# Editing a minibinder against a phytanoyl-CoA dioxygenase family protein

The target was a phytanoyl-CoA dioxygenase family protein from the Terrabacteria group, possibly a single domain of it. The site lay toward its C-terminal end, where helices and loops presented both hydrophobic side chains and lysines and arginines.

Target sequence: MNQYVKSFIDNGFVVIPSVIPEKEIKSYFTAVDNVMLKVNNAPEAYQTRYTFKEKDRVDTWGVNHIFDTNLYEESFGEIFYNKTIMNFIQAVLGDELRLWGAHALWSPQKINYELNWHRDYGDYGMYNSTGASTHVQFNVALTNDSCFIAIPGSHKRPLSRKEEEQLFSKGTASLPGETVVYCKPGDVLFMNAHTFHRGACSTQNIRRALHISLQAKDEPTGGHGSWTYMRKEGLLERMNPVVQSLMKNAIEWDDKNPLSLQETVRLKRIGKENKSHQANNL

Starting binder, 64 residues: MTLAEKYAEQMLEKAERKGLIGISLDEFLDDIPEEYWDDVADALSEVNPETQLISVEQLREFLA

Backbone model:
């Protein structure tokens, strides 16, 4: 039996060591560097993650949607040919998958960032008591990485009162059972989207990471427009077959499950009331 | 021009700058003060009643 799948079900996350071959780490690191340079040259052109943004000064720590035309690096698509990653994802989520998100992250240069306690998926009250997951983020560490802090088992139960206080106050205080999760370059961390977690990254460290999220076919929540870039003319044809399939499945879900504009507003308000405004940063 | 027309122009500019054939209201709502979200959604529903993905063509129709 795959003990990593068992650990993921029990704890809500797991690190698989040395998933990215050492010879490939530099290629992914360079691709993230290329993205970081493009973003820092024109941060307003992208969905950039900031520690601060002023008229003539910014400090960035990541960017969303790295498969978009201007950010795309061919190596990003190669991640989905990694057998260890995809075998794990298929064991947890099944065979038909949708792309939720794909982001590049790097250490900020001026101000440490700290992200408050949260769950990635909208309604903070959702969980599956069996530990089953329909939404997994995997974090590819390209440097030594201690930026992920989580509470084991929090994915399969209601939040405690202390945890709710941190969620609603957008707090970063220590909580009972919190665990700093360490990764070496080439390790991959898999997280259930309902695991209660936060992030912290020092300017004193060099960090490069990829954060990619996939959904099971039947998860009832779609991207609902966060995937507009996937609909660009010619974009799908540039992707390798696996990425193309993941994007087509996302587009098909949205097309089969339309929301009215009024429903979109209602759902956005509910999500905003139930989680941090910074959840998009993860 | 109306408030909805102001934000529809901003949506159209964003979509065209990014080479998109459409844009979602969800993707744009963070650029709009929350107190106006219902009014903007109601106005745009006249050209897009069934889905949050609003095409460049629908935005142009709304602004015509």
């Amino acid at each position: 039996m795959n003990q990593y799948v068992k650990s993921f079900i029990d704890n809500g996350f797991v690190v698989i060591p040395s998933v990215i071959p050492e010879k490939e780490i530099k290629s992914y690191f360079t691709a993230v560097d290329n993205v970081m340079l493009k973003v820092n040259n024109a941060p307003e052109a992208y969905q950039t993650r900031y520690t601060f943004k002023e008229k003539d000064r910014v400090d960035t720590w990541g960017v969303n949607h790295i498969f978009d035309t201007n950010l795309y690096e061919e190596s990003f698509g190669e991640i989905f040919y990694n057998k260890t990653i995809m075998n794990f994802i298929q064991a947890v989520l099944g065979d038909e998958l949708r792309l939720w998100g794909a982001h590049a992250l790097w250490s900020p240069q001026k101000i440490n960032y700290e992200l408050n306690w949260h769950r990635d998926y909208g309604d903070y009250g959702m969980y599956n008591s069996t530990g089953a997951s329909t939404h997994v983020q995997f974090n590819v560490a390209l440097t030594n990485d201690s930026c992920f802090i989580a509470i084991p088992g929090s994915h399969k139960r209601p939040l405690s009162r202390k945890e709710e206080e941190q969620l609603f106050s957008k707090g970063t205080a220590s909580l009972p059972g919190e665990t700093v999760v360490y990764c070496k370059p080439g390790d991959v961390l898999f997280m259930n989207a309902h695991t209660f977690h936060r992030g912290a990254c020092s300017t004193q460290n060099i960090r490069r990471a990829l954060h990619i999220s996939l959904q099971a076919k039947d998860e009832p929540t779609g991207g609902h427009g966060s995937w507009t870039y996937m609909r660009k003319e010619g974009l799908l044809e540039r992707m390798n077959p696996v990425v193309q399939s993941l994007m087509k499945n996302a587009i098909e879900w949205d097309d089969k499950n339309p929301l009215s504009l009024q429903e979109t507003v209602r759902l956005k308000r509910i999500g905003k009331e139930n989680k941090s405004h910074q959840a998009n940063n993860l | 021009m109306t408030l909805a027309e102001k934000y529809a122009e901003q949506m159209l500019e964003k979509a065209e700058r990014k080479g998109l054939i459409g844009i979602s209201l969800d993707e744009f709502l963070d650029d709009i003060p929350e107190e106006y979200w219902d009014d903007v959604a109601d106005a745009l529903s006249e050209v897009n009643p069934e889905t949050q993905l609003i095409s460049v063509e629908q935005l142009r129709e709304f602004l015509a």

In the starting model, binder helices 2 and 3 lay against the target helix bearing L261, V265, K268 and R269, while binder Q52 made a backbone hydrogen bond with target L259. All structures here were computed rather than measured, so every effect on binding is a prediction.

## 1. K18E

Binder K18, in helix 1, only grazed target A45. What K18E did, basically, was boost predicted binding by a large margin, and it became the best design so far.

E18 sat at the edge of contact with target K232, and binder W37 gained packing against target K272. Swapping a positive charge for a negative one near a lysine plausibly helped, although no salt bridge appeared.

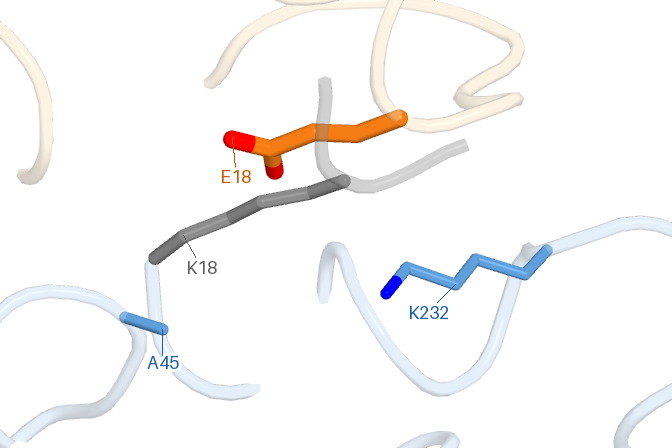
K18E with target A45 and K232, showing the old side chain in gray, the new one in orange and target residues in blue. These views use one predicted model apiece and draw its polar contacts as dashes; only those that persist from model to model count as bonds in the text.

## 2. E18M

The next edit replaced that glutamate, with its light contact to target K232, by methionine. In the modelled complex, E18M was a strongly affinity-reducing change, so E18 stayed.

M18 brushed K232 much as before. Elsewhere, binder L25 and Q52 gained packing, but L29 and W37 lost some, and D42 lost its hydrogen bond to target Q262. With both lysine and methionine faring worse, negative charge seemed the useful property here.

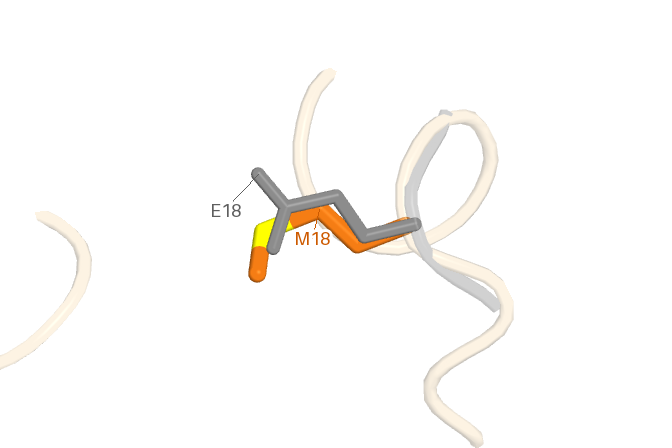
E18M, with no target residue near enough to be drawn.

## 3. W37D

Binder W37, in helix 3, lay against target V265, K268, R269 and K272. The binder carrying W37D fell far short of the best design so far in predicted binding.

The model could no longer place the binder reliably. An aspartate might seem suited to such basic neighbors, but it probably could not replace a broad ring covering the valine and the aliphatic stems of the charged side chains.

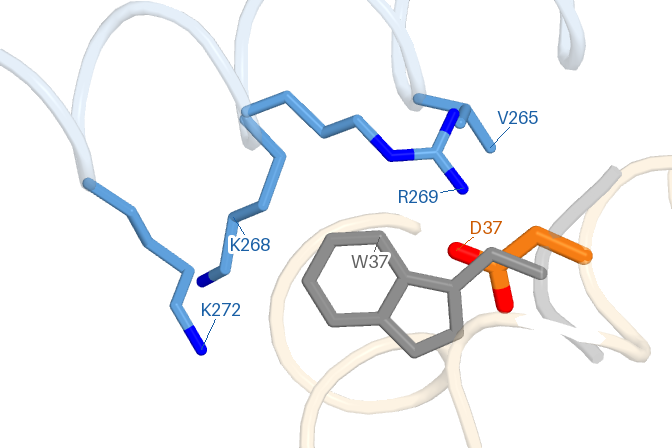
W37D laid onto the earlier design's pose, with target V265, K268, R269 and K272.

## 4. G22M

Binder G22, in strand 1, made only marginal contact with target T228. With G22M, the prediction was that binding would improve, and K18E+G22M became the best design so far.

M22 packed against target R231, where its flexible, nonpolar chain likely covered surface that glycine could not reach. Binder E18 gained a backbone hydrogen bond to target K232, and D26 now packed against and hydrogen-bonded to target H224. Binder L53 lost its packing with R231, and W37 with K272, so part of the gain may have come from the interface resettling.

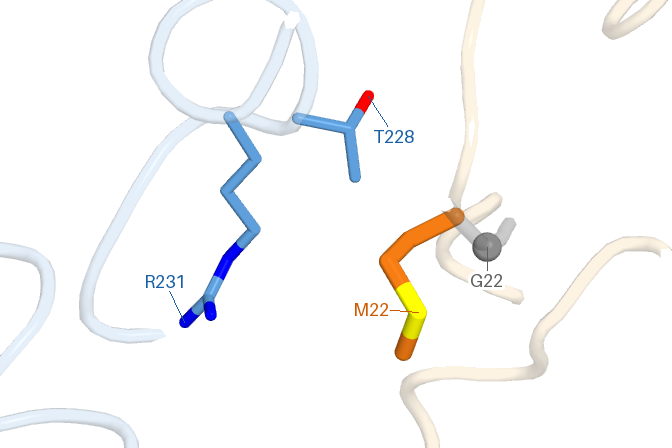
G22M with target T228 and R231.

## 5. W37P

Binder W37 now rested on target V265, K268 and R269. W37P was predicted to leave the binder far less able to bind, and the tryptophan was kept.

No trustworthy binding geometry emerged. Proline can disturb a helix, but since aspartate had also done badly, losing the large ring was the likelier common cause.

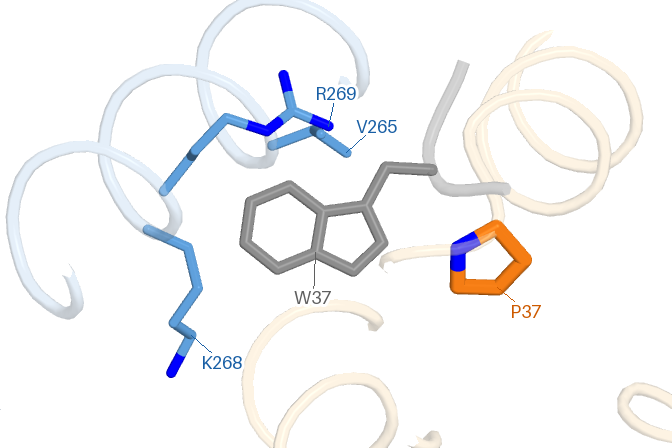
W37P with target V265, K268 and R269.

## 6. D38R

Binder D38, in helix 3, formed a salt bridge with target R269. Set against the best design so far, D38R was computed to bind much more weakly.

R38 put a positive charge beside R269, presumably turning attraction into repulsion. Farther away, binder D26 lost its hydrogen bond to target H224, and E27 lost its packing on target T228 and its hydrogen bond to that residue's backbone.

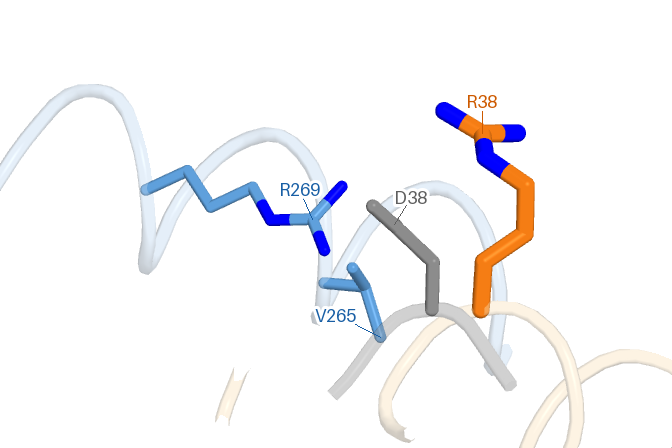
D38R with target V265 and R269.

## 7. L53A

Binder L53, in strand 2, lightly touched target T228, R231 and D254. What L53A did was sharply reduce predicted binding.

The complex could not be modelled with confidence. Such faint contacts hardly explained this; perhaps the leucine supported the binder's own fold next to the interface.

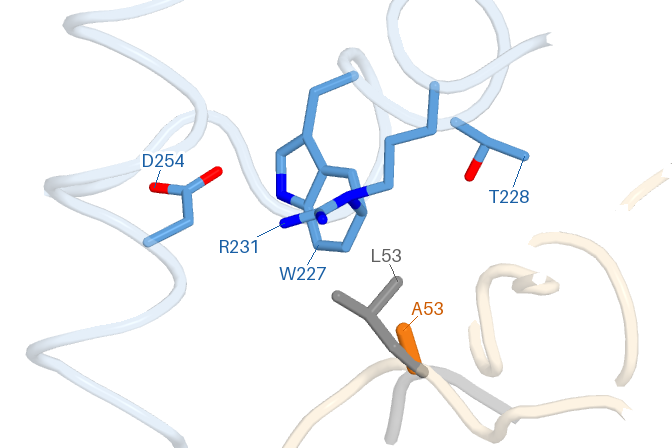
L53A with target W227, T228, R231 and D254.

## 8. T51F

Binder T51, in a loop, skimmed target P258, L259, S260 and L261. For the modelled complex, T51F was an affinity-reducing change.

F51 packed against target D254 and P258, and binder L53 regained packing on target R231. However, binder D26 lost its contacts with target H224, and E27 its hydrogen bond to the backbone of target T228. The local gains apparently did not make up for those losses.

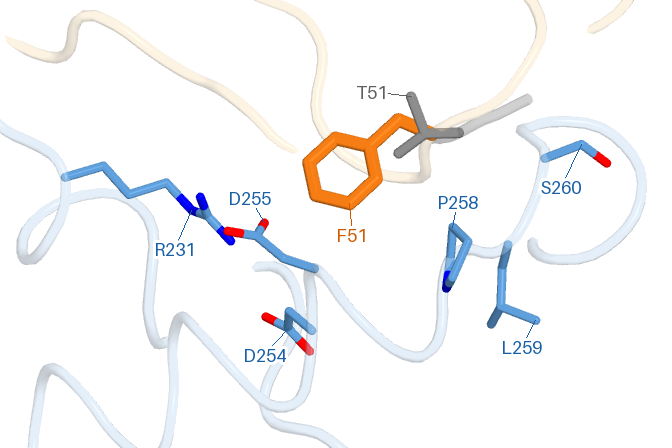
T51F with target R231, D254, D255, P258, L259 and S260.

## 9. E27I

Binder E27, in helix 2, packed against target W227 and T228 and hydrogen-bonded to T228, including its backbone. In the prediction, the binder carrying E27I badly underperformed the best design so far.

I27 packed only against target G225, and binder D26 lost its hold on target H224. Isoleucine's side chain cannot form hydrogen bonds, so it probably gave up a polar anchor.

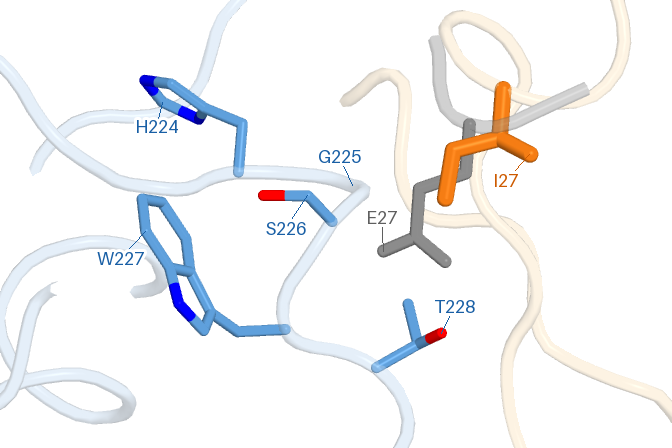
E27I with target H224, G225, S226, W227 and T228.

## 10. L53E

This variant put glutamate in place of binder L53, at the fringe of target T228, R231 and D254. With L53E, binding would be severely compromised, according to the model.

The binder's placement was uncertain, as it had been with alanine. Although R231 offered a possible charge partner, the two results together suggested a need for hydrophobic bulk.

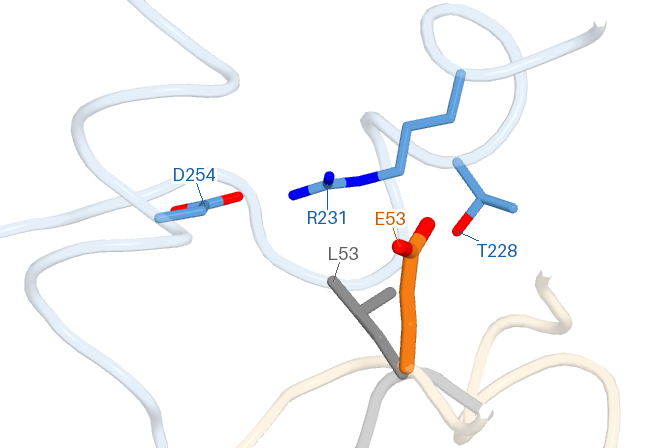
L53E with target T228, R231 and D254.

## 11. L44S

Binder L44, in helix 3, just reached target L261. L44S was expected to leave the binder much less able to bind.

S44 kept that faint contact, but binder D26 lost its interactions with target H224 and T264. The effect looked indirect: the leucine may have helped hold the binder's helices together, a job that suits a small polar residue poorly.

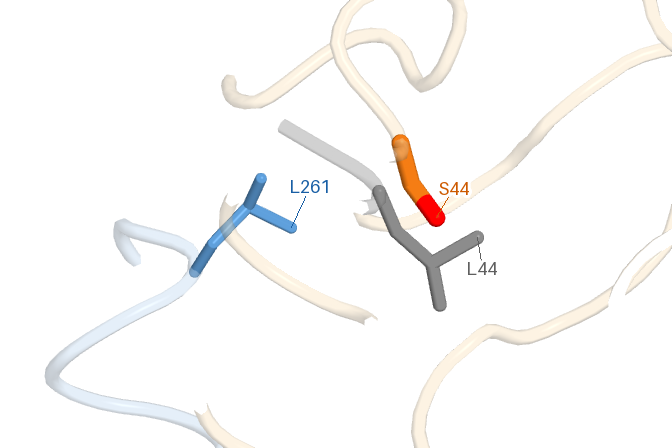
L44S with target L261.

## 12. T51N

Here asparagine replaced binder T51, which skirted target P258 through L261. Compared with the best design so far, T51N was predicted to bind more weakly.

N51 packed against target P258 with no losses elsewhere, so the contacts did not explain the decline. Since phenylalanine had also lost ground, the compact, branched threonine may have better suited the loop's shape.

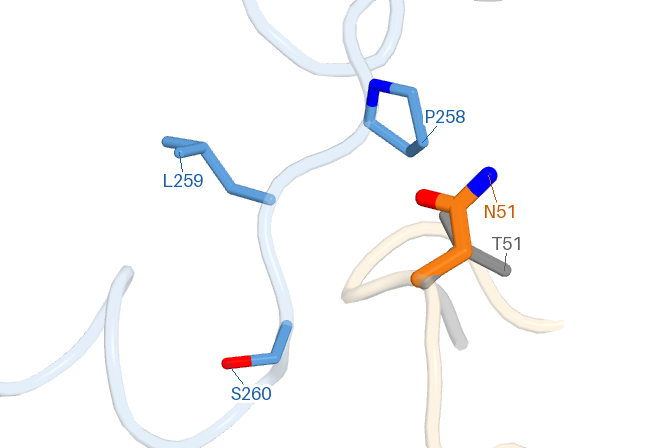
T51N with target P258, L259 and S260.

## 13. S24E

Binder S24, in strand 1 just before helix 2, grazed target H224 and T228. What S24E did was reduce computed binding substantially.

E24 hydrogen-bonded to the backbone of target G225. Meanwhile, binder D26 lost packing on target H224, and E27 lost its packing on target T228 and its hydrogen bond to that backbone. The longer side chain may have crowded its acidic neighbors out of position.

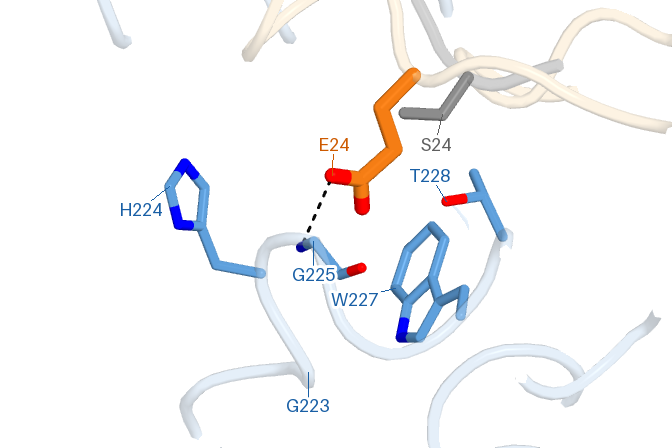
S24E with target G223, H224, G225, W227 and T228.

## 14. L53I

L53I exchanged the binder leucine bordering target T228, R231 and D254 for its isomer. In the model this was an affinity-reducing change, though milder than alanine or glutamate.

I53 still brushed R231 and D254. Binder L25 gained packing on target T264, while D26 lost it, and L29 lost packing on target V265. Hydrophobic bulk seemed to preserve the binding geometry, with leucine's shape fitting better.

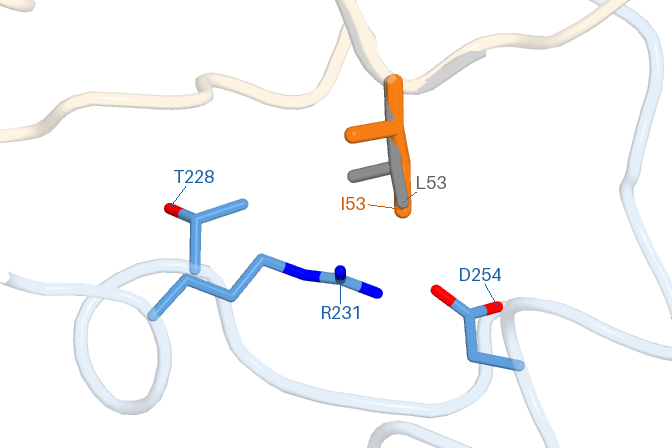
L53I with target T228, R231 and D254.

## The resulting design

The best design overall was K18E+G22M. It was predicted to bind far better than the starting binder, and its interface was modelled with confidence.

Final sequence: MTLAEKYAEQMLEKAEREGLIMISLDEFLDDIPEEYWDDVADALSEVNPETQLISVEQLREFLA

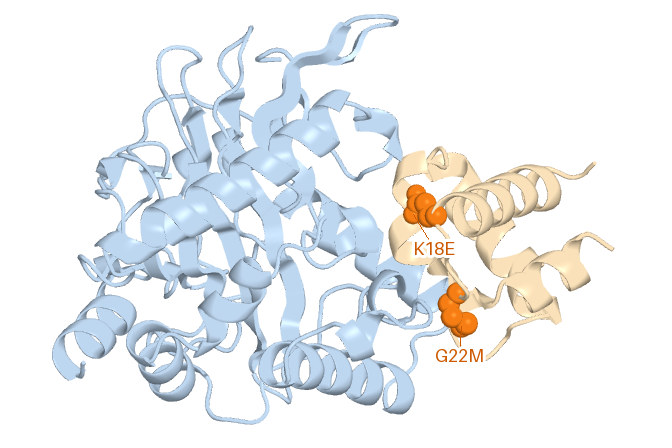
The whole final complex, with the target in pale blue, the binder in pale orange and the side chains that differ from the start as orange spheres.

## What this target wants from a binder

The predictions favored a nonpolar center with acidic side chains around it. Binder W37 supplied a large ring over target V265, K268 and R269. Binder L25, L29, A41 and I54 covered target L261 and V265, and Q52 paired with the backbone of target L259, though none of these five was edited.

Among the binder's acids, D38 paired with target R269, E27 hydrogen-bonded to target T228, and the untested D26, D30 and E34 formed salt bridges with target K268, R269, K272 and K275. At the edge, the models preferred glutamate at binder position 18, near target K232, and methionine at 22, against target R231.

They also favored keeping binder S24 and T51 compact and L44 and L53 as leucines, despite their slight contact with the target. The things to avoid were positive charge facing target K232 or R269, removal of the tryptophan, and new local contacts that came at the expense of the hydrogen bonds and packing around target H224 and T228.